# A minibinder against the host attachment protein of a Parachlamydiaceae bacterium

The surface that the binder covers on this host attachment protein centres on the exposed edge of a β-strand. On one side lies a helix bearing leucine and aromatic side chains, and on the other a short helical stretch and loop bearing arginines. The binder is a minibinder of 63 residues. All structures and binding effects described here are model predictions, and experiments might show something different.

Target sequence: MSITWIVVANSATARIFQIEKTGNATEVETLVHAQSRLHGRDLTSDRPGRTHESVGHTRHAMEPDTLPKEVEFALFAKLVAEYLHEAQKQGKFQKLYLSAGPHFLGLLRQEILPVVSETIQSEIDKDLTHMTASEVKNSFLTLK

Starting binder sequence: ELIRYLERGNVIVEVRRTKYGFTIIVRVRDKRITYYFIPNATEEEVERLAEELLEELEEEERQ

The two are predicted to dock like this:
């Protein structure tokens, strides 16, 4: 019997569900882009921006210490894709259902290797990360 | 590269440096594994977060 996974993701979270023998979905792993948990702790360098480049409030303070959000999202997509590749190599699933909002889904598809892509049975271009396990399962099944 | 390993009761928290930044791996016995990816942080910031996660999960496991 092949093992089926459902992955629902956005730029901050990927929730991994396994379809059990009963047909119920169980959340087995969670991947979290936790950069925002450090938001109130985004401590810049203790070096004040009082160089010649910072005269007139140049962009010096805006450049060096944080990645643009698009780069962070792309990194998370790459990490999720690599996670799926390792799980596929270990035989943890043979069939995959994938959900993410359109932009993040595009990022994921750029990073997902062909061997994983071949396992994808269906995709939904919506962010379903707020749903219960039952709701997630029902979203991919046309039958009720 | 493992940077920090924290274990208390049923909760294990690992901090690893990766090519994409840091990963905190949280494991509670017989429960799902949660991976926290932090691409842009200092080692000090990540270790503080790891300690916070350990404390939060220890309190939950005492219930």

In the starting complex, the binder's fourth strand pairs with the target's edge through backbone hydrogen bonds from binder I33, Y35 and F37 to target T30, V32 and A34. The binder's helix runs past target R37, L38 and R41. Each trial makes replacements in the best binder so far, the incumbent, and is judged against it.

1. With Y35F/I38L introduced, predicted affinity falls. In the incumbent's pairing strand, Y35 rests against target L31, and I38 against target A34, Q35 and L38. The replacements remove a hydroxyl and a strand-favouring β-branched side chain, but the variant cannot be placed reliably, and neither change can be singled out.

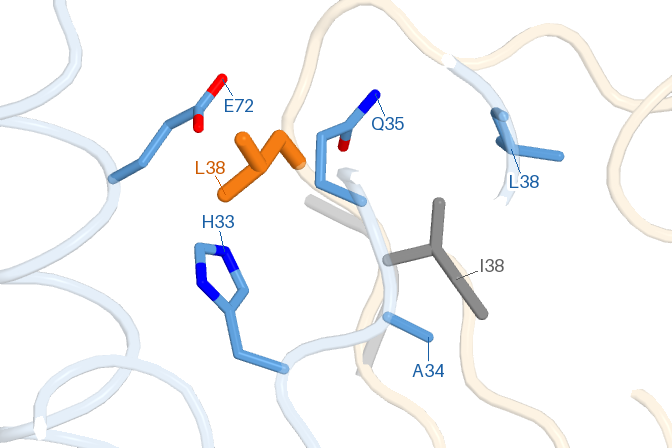
I38L, laid onto the earlier pose, with the old side chain gray, the new one orange and target residues, including A34, Q35 and L38, blue. These views use one predicted model apiece and draw its polar contacts as dashes; the text follows the consensus of the predictions, so the two can differ.

2. Carrying Y20R/E52T, the binder is predicted to bind about as before. At loop position 20, arginine turns a hydrogen bond with target E82 into a salt bridge, but brings like charge near target K78. In the binder's helix, threonine gives up the salt bridge to target R41. Gains and losses may cancel, and the incumbent stays.

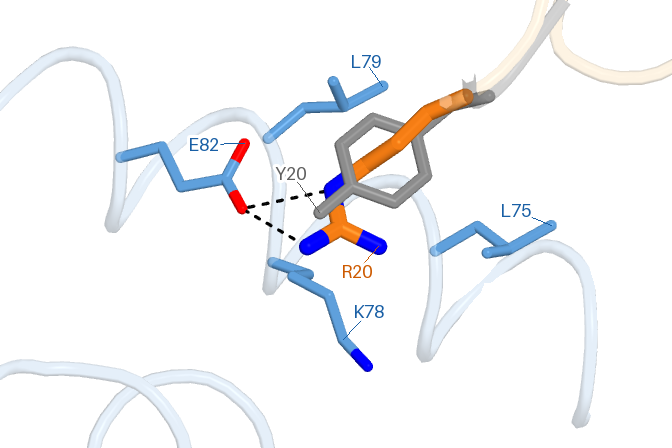
Y20R beside target K78, L79 and E82.

3. Variant E45Q behaves in the model as roughly the incumbent's equal. This helix position leans on target L38 as either acid or amide, suggesting that its charge matters little. Binder P39 gains contact with target L75, without evident benefit, and the replacement is not kept.

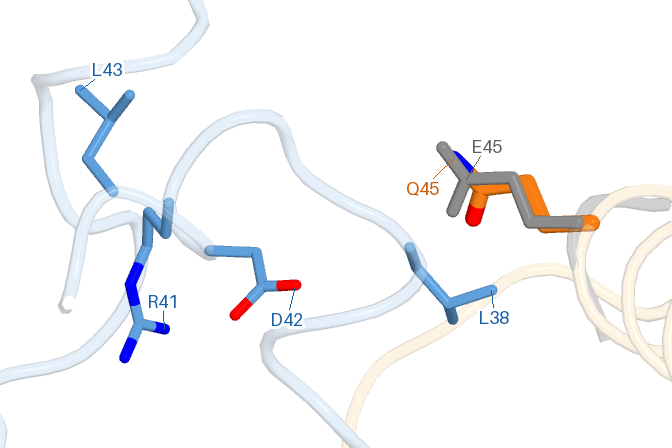
E45Q with target L38, R41, D42 and L43.

4. The computed effect of E45M on binding is neutral. Methionine meets target L38 as glutamate does. Offering that leucine a more hydrophobic partner apparently earns nothing, so E45 remains.

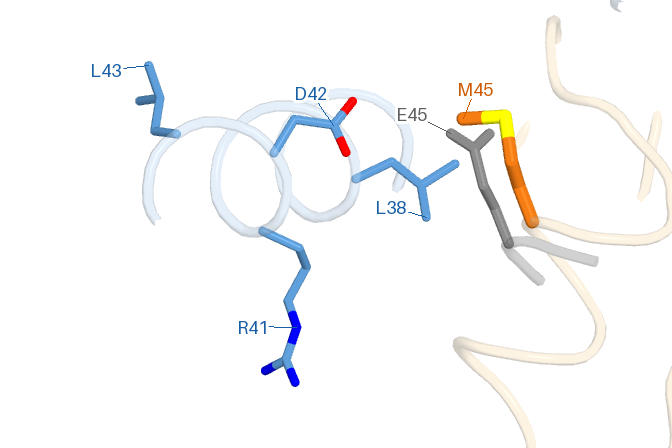
E45M with target L38, R41, D42 and L43.

5. When Y35R is tried, modelled binding rises. Arginine preserves the backbone bonds to target T30 and V32 and the contact with L31, while adding a salt bridge to target E29 and contact with Y83. Its long aliphatic stem and charged tip plausibly suit a nonpolar patch bordered by an acid. Although binder R32 and T34 lose interactions with target T30, the variant becomes the incumbent.

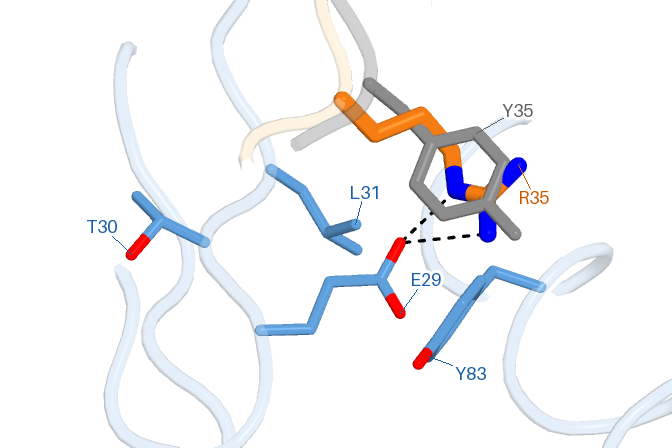
Y35R among target E29, T30, L31 and Y83.

6. L53E leaves predicted binding flat. Leucine in the binder's helix only grazes target R37, whereas glutamate forms a salt bridge with it, and the pose shifts. An exposed ion pair may scarcely repay the cost of displacing water. The replacement is set aside.

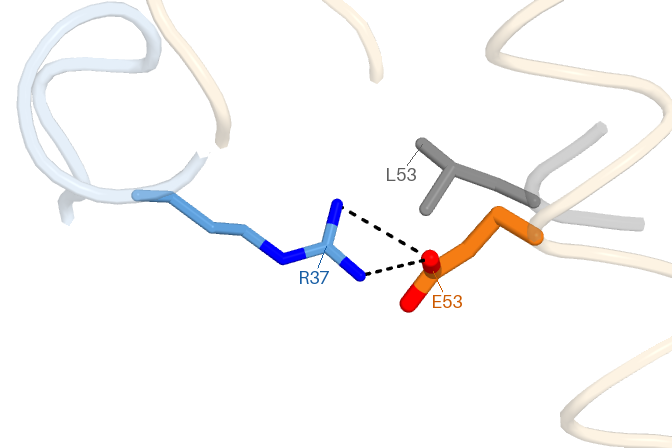
L53E near target R37.

7. With Y20W/R35N/Y36L introduced, predicted affinity falls sharply. In the incumbent, Y20 lies on the target helix at K78, L79 and E82, R35 pairs with target E29, and Y36 covers target V32 and A34. Short, neutral asparagine cannot form that salt bridge, but with simultaneous changes and no dependable pose, the cause is unresolved.

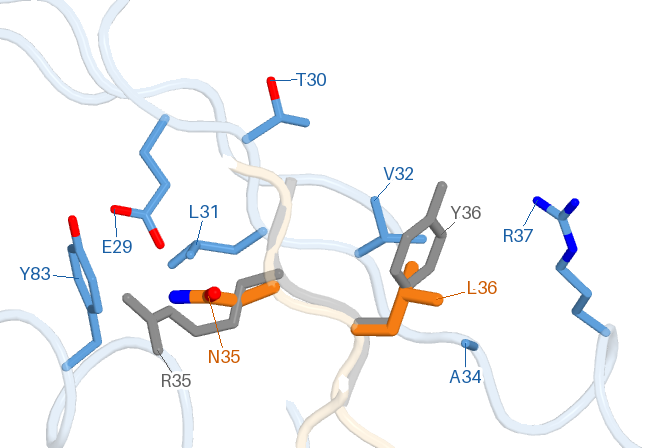
R35N and Y36L, laid onto the earlier pose, with target residues including E29, L31, V32 and A34.

8. Carrying F37N/E45Y, the binder is expected to bind less readily. From the pairing strand, F37 reaches a hydrophobic cluster of target L31, F76 and L79, while E45 hardly reaches target L38. Loss of the phenyl ring is the likelier cause, though this trial does not isolate it and yields no trustworthy pose.

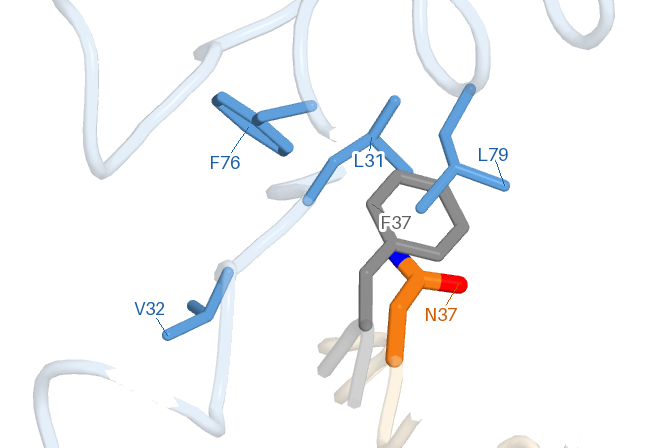
F37N with target L31, V32, F76 and L79.

9. Variant F37Q behaves in the model as a severely compromised binder. Its placement is again uncertain, but here the loss belongs to position 37 alone. A polar amide is presumably a poor substitute for an aromatic ring against target L31, F76 and L79.

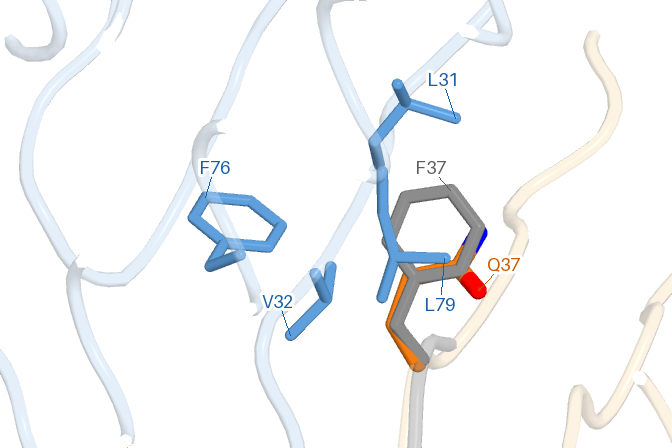
F37Q with target L31, V32, F76 and L79.

10. The predicted effect of E45A is neutral. Both glutamate and alanine make only glancing contact with target L38. Together with the glutamine and methionine variants, this suggests that binder position 45 contributes little, and the incumbent is unchanged.

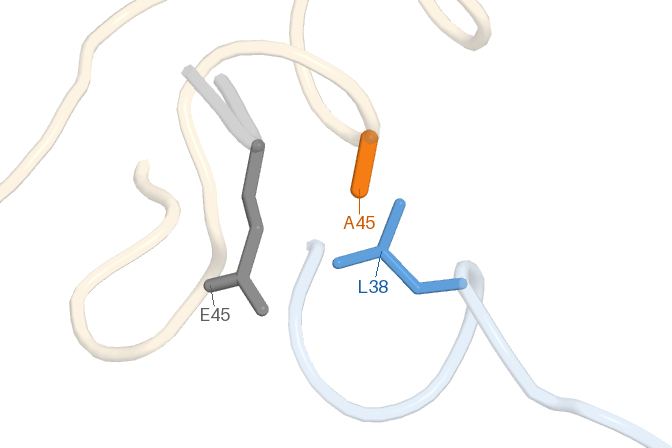
E45A near target L38.

11. When R32I/R48Y/E52R is tried, modelled binding drops. Isoleucine at loop position 32 touches target E29 but gives up arginine's salt bridge to target E27 and contact with V28. In the binder's helix, Y48 merely brushes target L43 where R48 meets target D42, and position 52 has no lasting contact in either form. The lost ion pair may contribute, but its share is unknown.

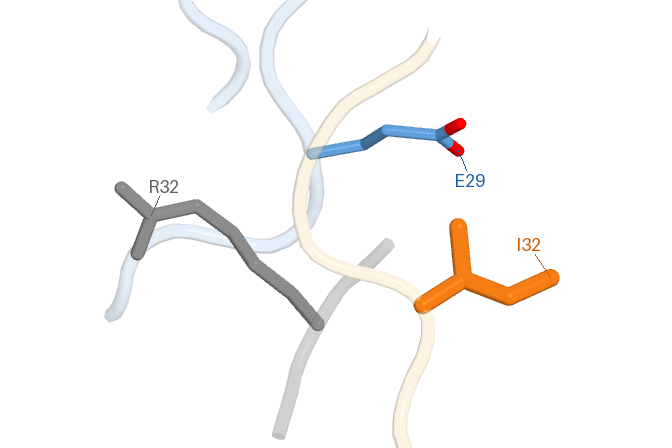
R32I near target E29, with the old binder laid onto the new pose.

12. I33F brings predicted binding down. The incumbent's isoleucine lies against target E29 and makes backbone hydrogen bonds to target V28 and T30, of which phenylalanine keeps only the link to T30. A compact β-branched residue may hold this end of the paired strands together better than a bulky ring.

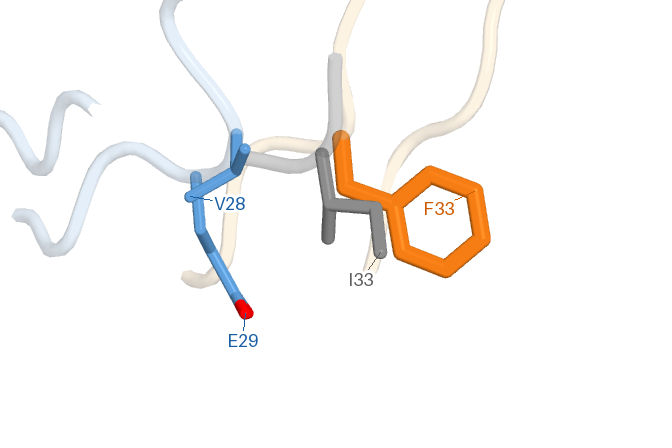
I33F beside target V28 and E29.

13. With N40R introduced, predicted affinity rises. This residue, in the loop after the pairing strand, retains its backbone hydrogen bond to target Q35. The longer side chain now also lies along Q35 and forms a salt bridge with target E72, so reach and positive charge probably explain the gain. R40 joins R35 in the incumbent.

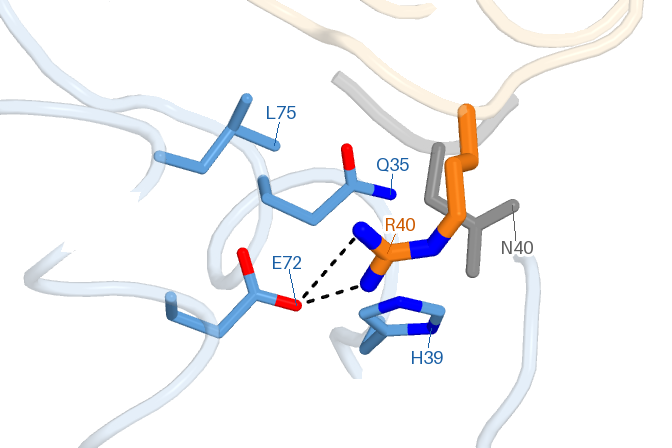
N40R with target Q35, H39, E72 and L75.

14. Carrying F37E, the binder is predicted to bind far less readily. The backbone bonds to target V32 and A34 survive, as does contact with target F76 and L79, but contact with L31 disappears, and binder R40 loses its salt bridge to target E72. As with glutamine, a polar group seems ill suited to this hydrophobic cluster, even when the backbone still pairs.

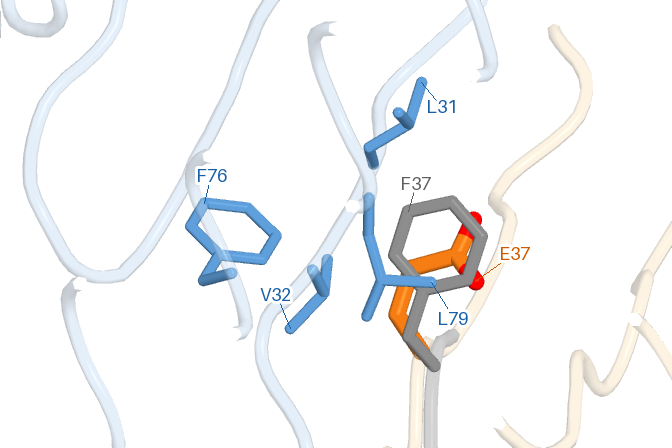
F37E with target L31, V32, F76 and L79.

15. Variant R40Q/V46I/E56R behaves in the model as a weaker binder. Q40 exchanges its interactions with target Q35 and E72 for a hydrogen bond to target T66 and contact with L67. In the binder's helix, R56 meets target T44 instead of pairing with target R37, while position 46 stays off the interface. The pose shifts, and either lost salt bridge could be responsible for the decline.

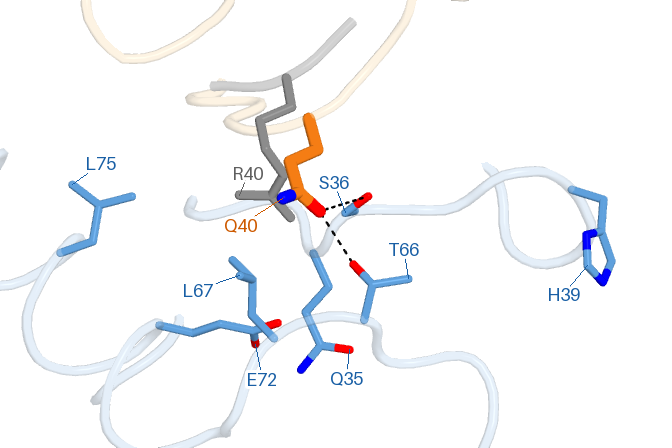
R40Q among target residues including Q35, T66, L67 and E72.

16. The computed effect of R32K/F37Y is an improvement. R32 has no stable contact in this incumbent, whereas lysine settles against target E27, V28 and T30 and forms a salt bridge with E27. Tyrosine keeps an aromatic ring on target L31, F76 and L79, and binder I33 regains its backbone bond to target V28. Both replacements are carried forward, with their separate contributions unknown.

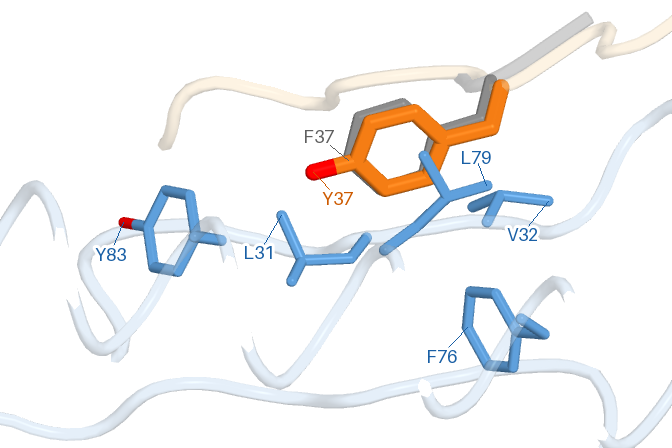
F37Y with target L31, V32, F76, L79 and Y83.

17. When E52D is tried, modelled binding holds steady. The shorter acid in the binder's helix loses the salt bridge to target R41 and scarcely reaches it. That bridge appears dispensable, consistent with trial 2, and the incumbent stays.

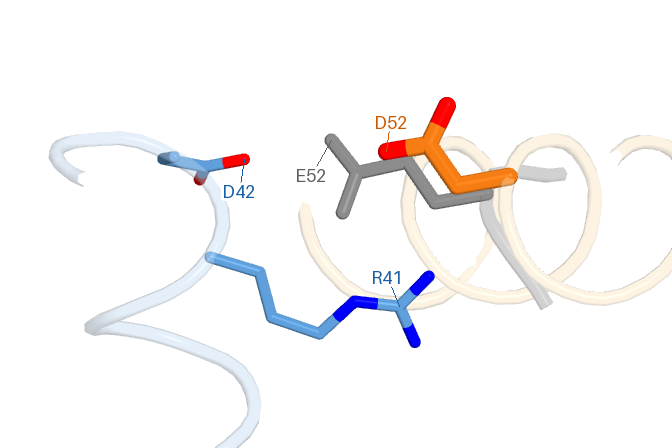
E52D near target R41 and D42.

18. I12T/V26A/L53I sends predicted binding up. Positions 12 and 26, in the binder's second and third strands, have no persistent target contact, and position 53 only skims target R37 before and after. Binder E52 gains a salt bridge to R37, while E45 leaves target L38. These contacts do not clearly explain the gain, which may reflect altered packing within the binder. All three replacements enter the incumbent.

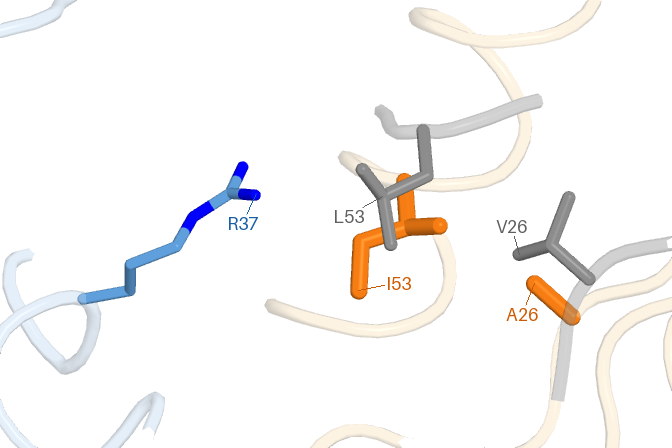
L53I and V26A, shown with target R37.

19. With R35I introduced, predicted affinity falls. Isoleucine maintains the backbone bonds and the contacts with target L31 and Y83, but cannot form the salt bridge to target E29. This supports the inference that arginine's advantage over both tyrosine and isoleucine lies in its charge, and R35 is retained.

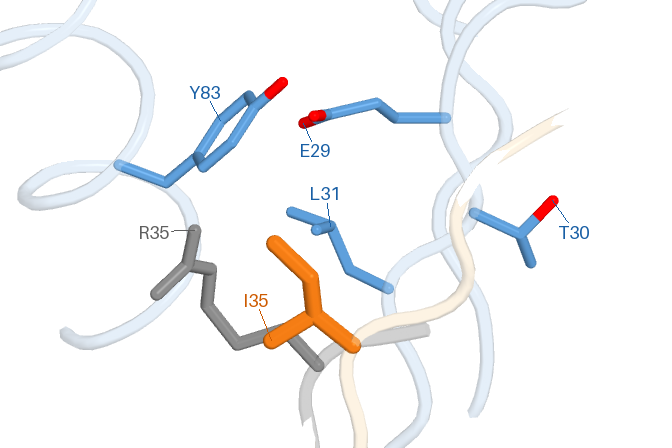
R35I among target E29, T30, L31 and Y83.

The best design overall is that of trial 18, which carries I12T/V26A/R32K/Y35R/F37Y/N40R/L53I. It is predicted to bind far better than the starting design, and its interface is modelled with confidence.

Final binder sequence: ELIRYLERGNVTVEVRRTKYGFTIIARVRDKKITRYYIPRATEEEVERLAEEILEELEEEERQ

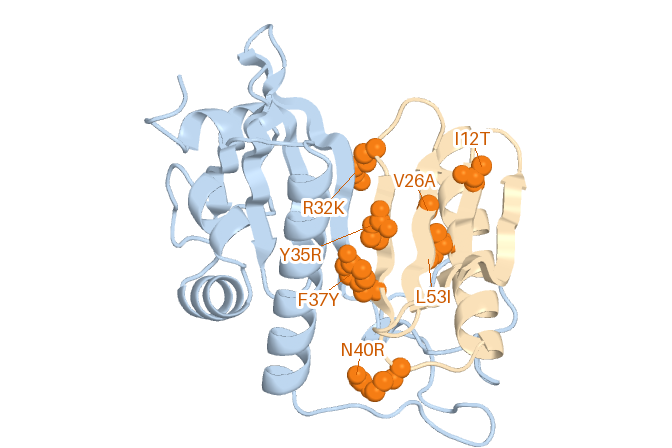
The final complex, with the target pale blue, the binder pale orange and side chains that differ from the start as orange spheres.

Against this target, the predictions favour a binder strand that pairs with target V28 to A34 through positions 33, 35 and 37. Position 37 calls for an aromatic ring, phenylalanine or tyrosine, against target L31, F76 and L79. Position 35 does best with arginine reaching target E29, and position 33 prefers isoleucine to phenylalanine. In the flanking loops, arginine is favoured at 40, facing target E72, while lysine at 32 near target E27 is supported only in combination, as are binder T12, A26 and I53. Binder Y20, Y36, I38, L49 and E56 also line the interface, though none is tested alone.

The predictions offer little reward for varying position 45 or for salt bridges from position 52 to target R41 and from 53 to target R37. They weigh against removing the positive charge at 35, probably also at 40, and most strongly against replacing the ring at 37 with an amide or an acid.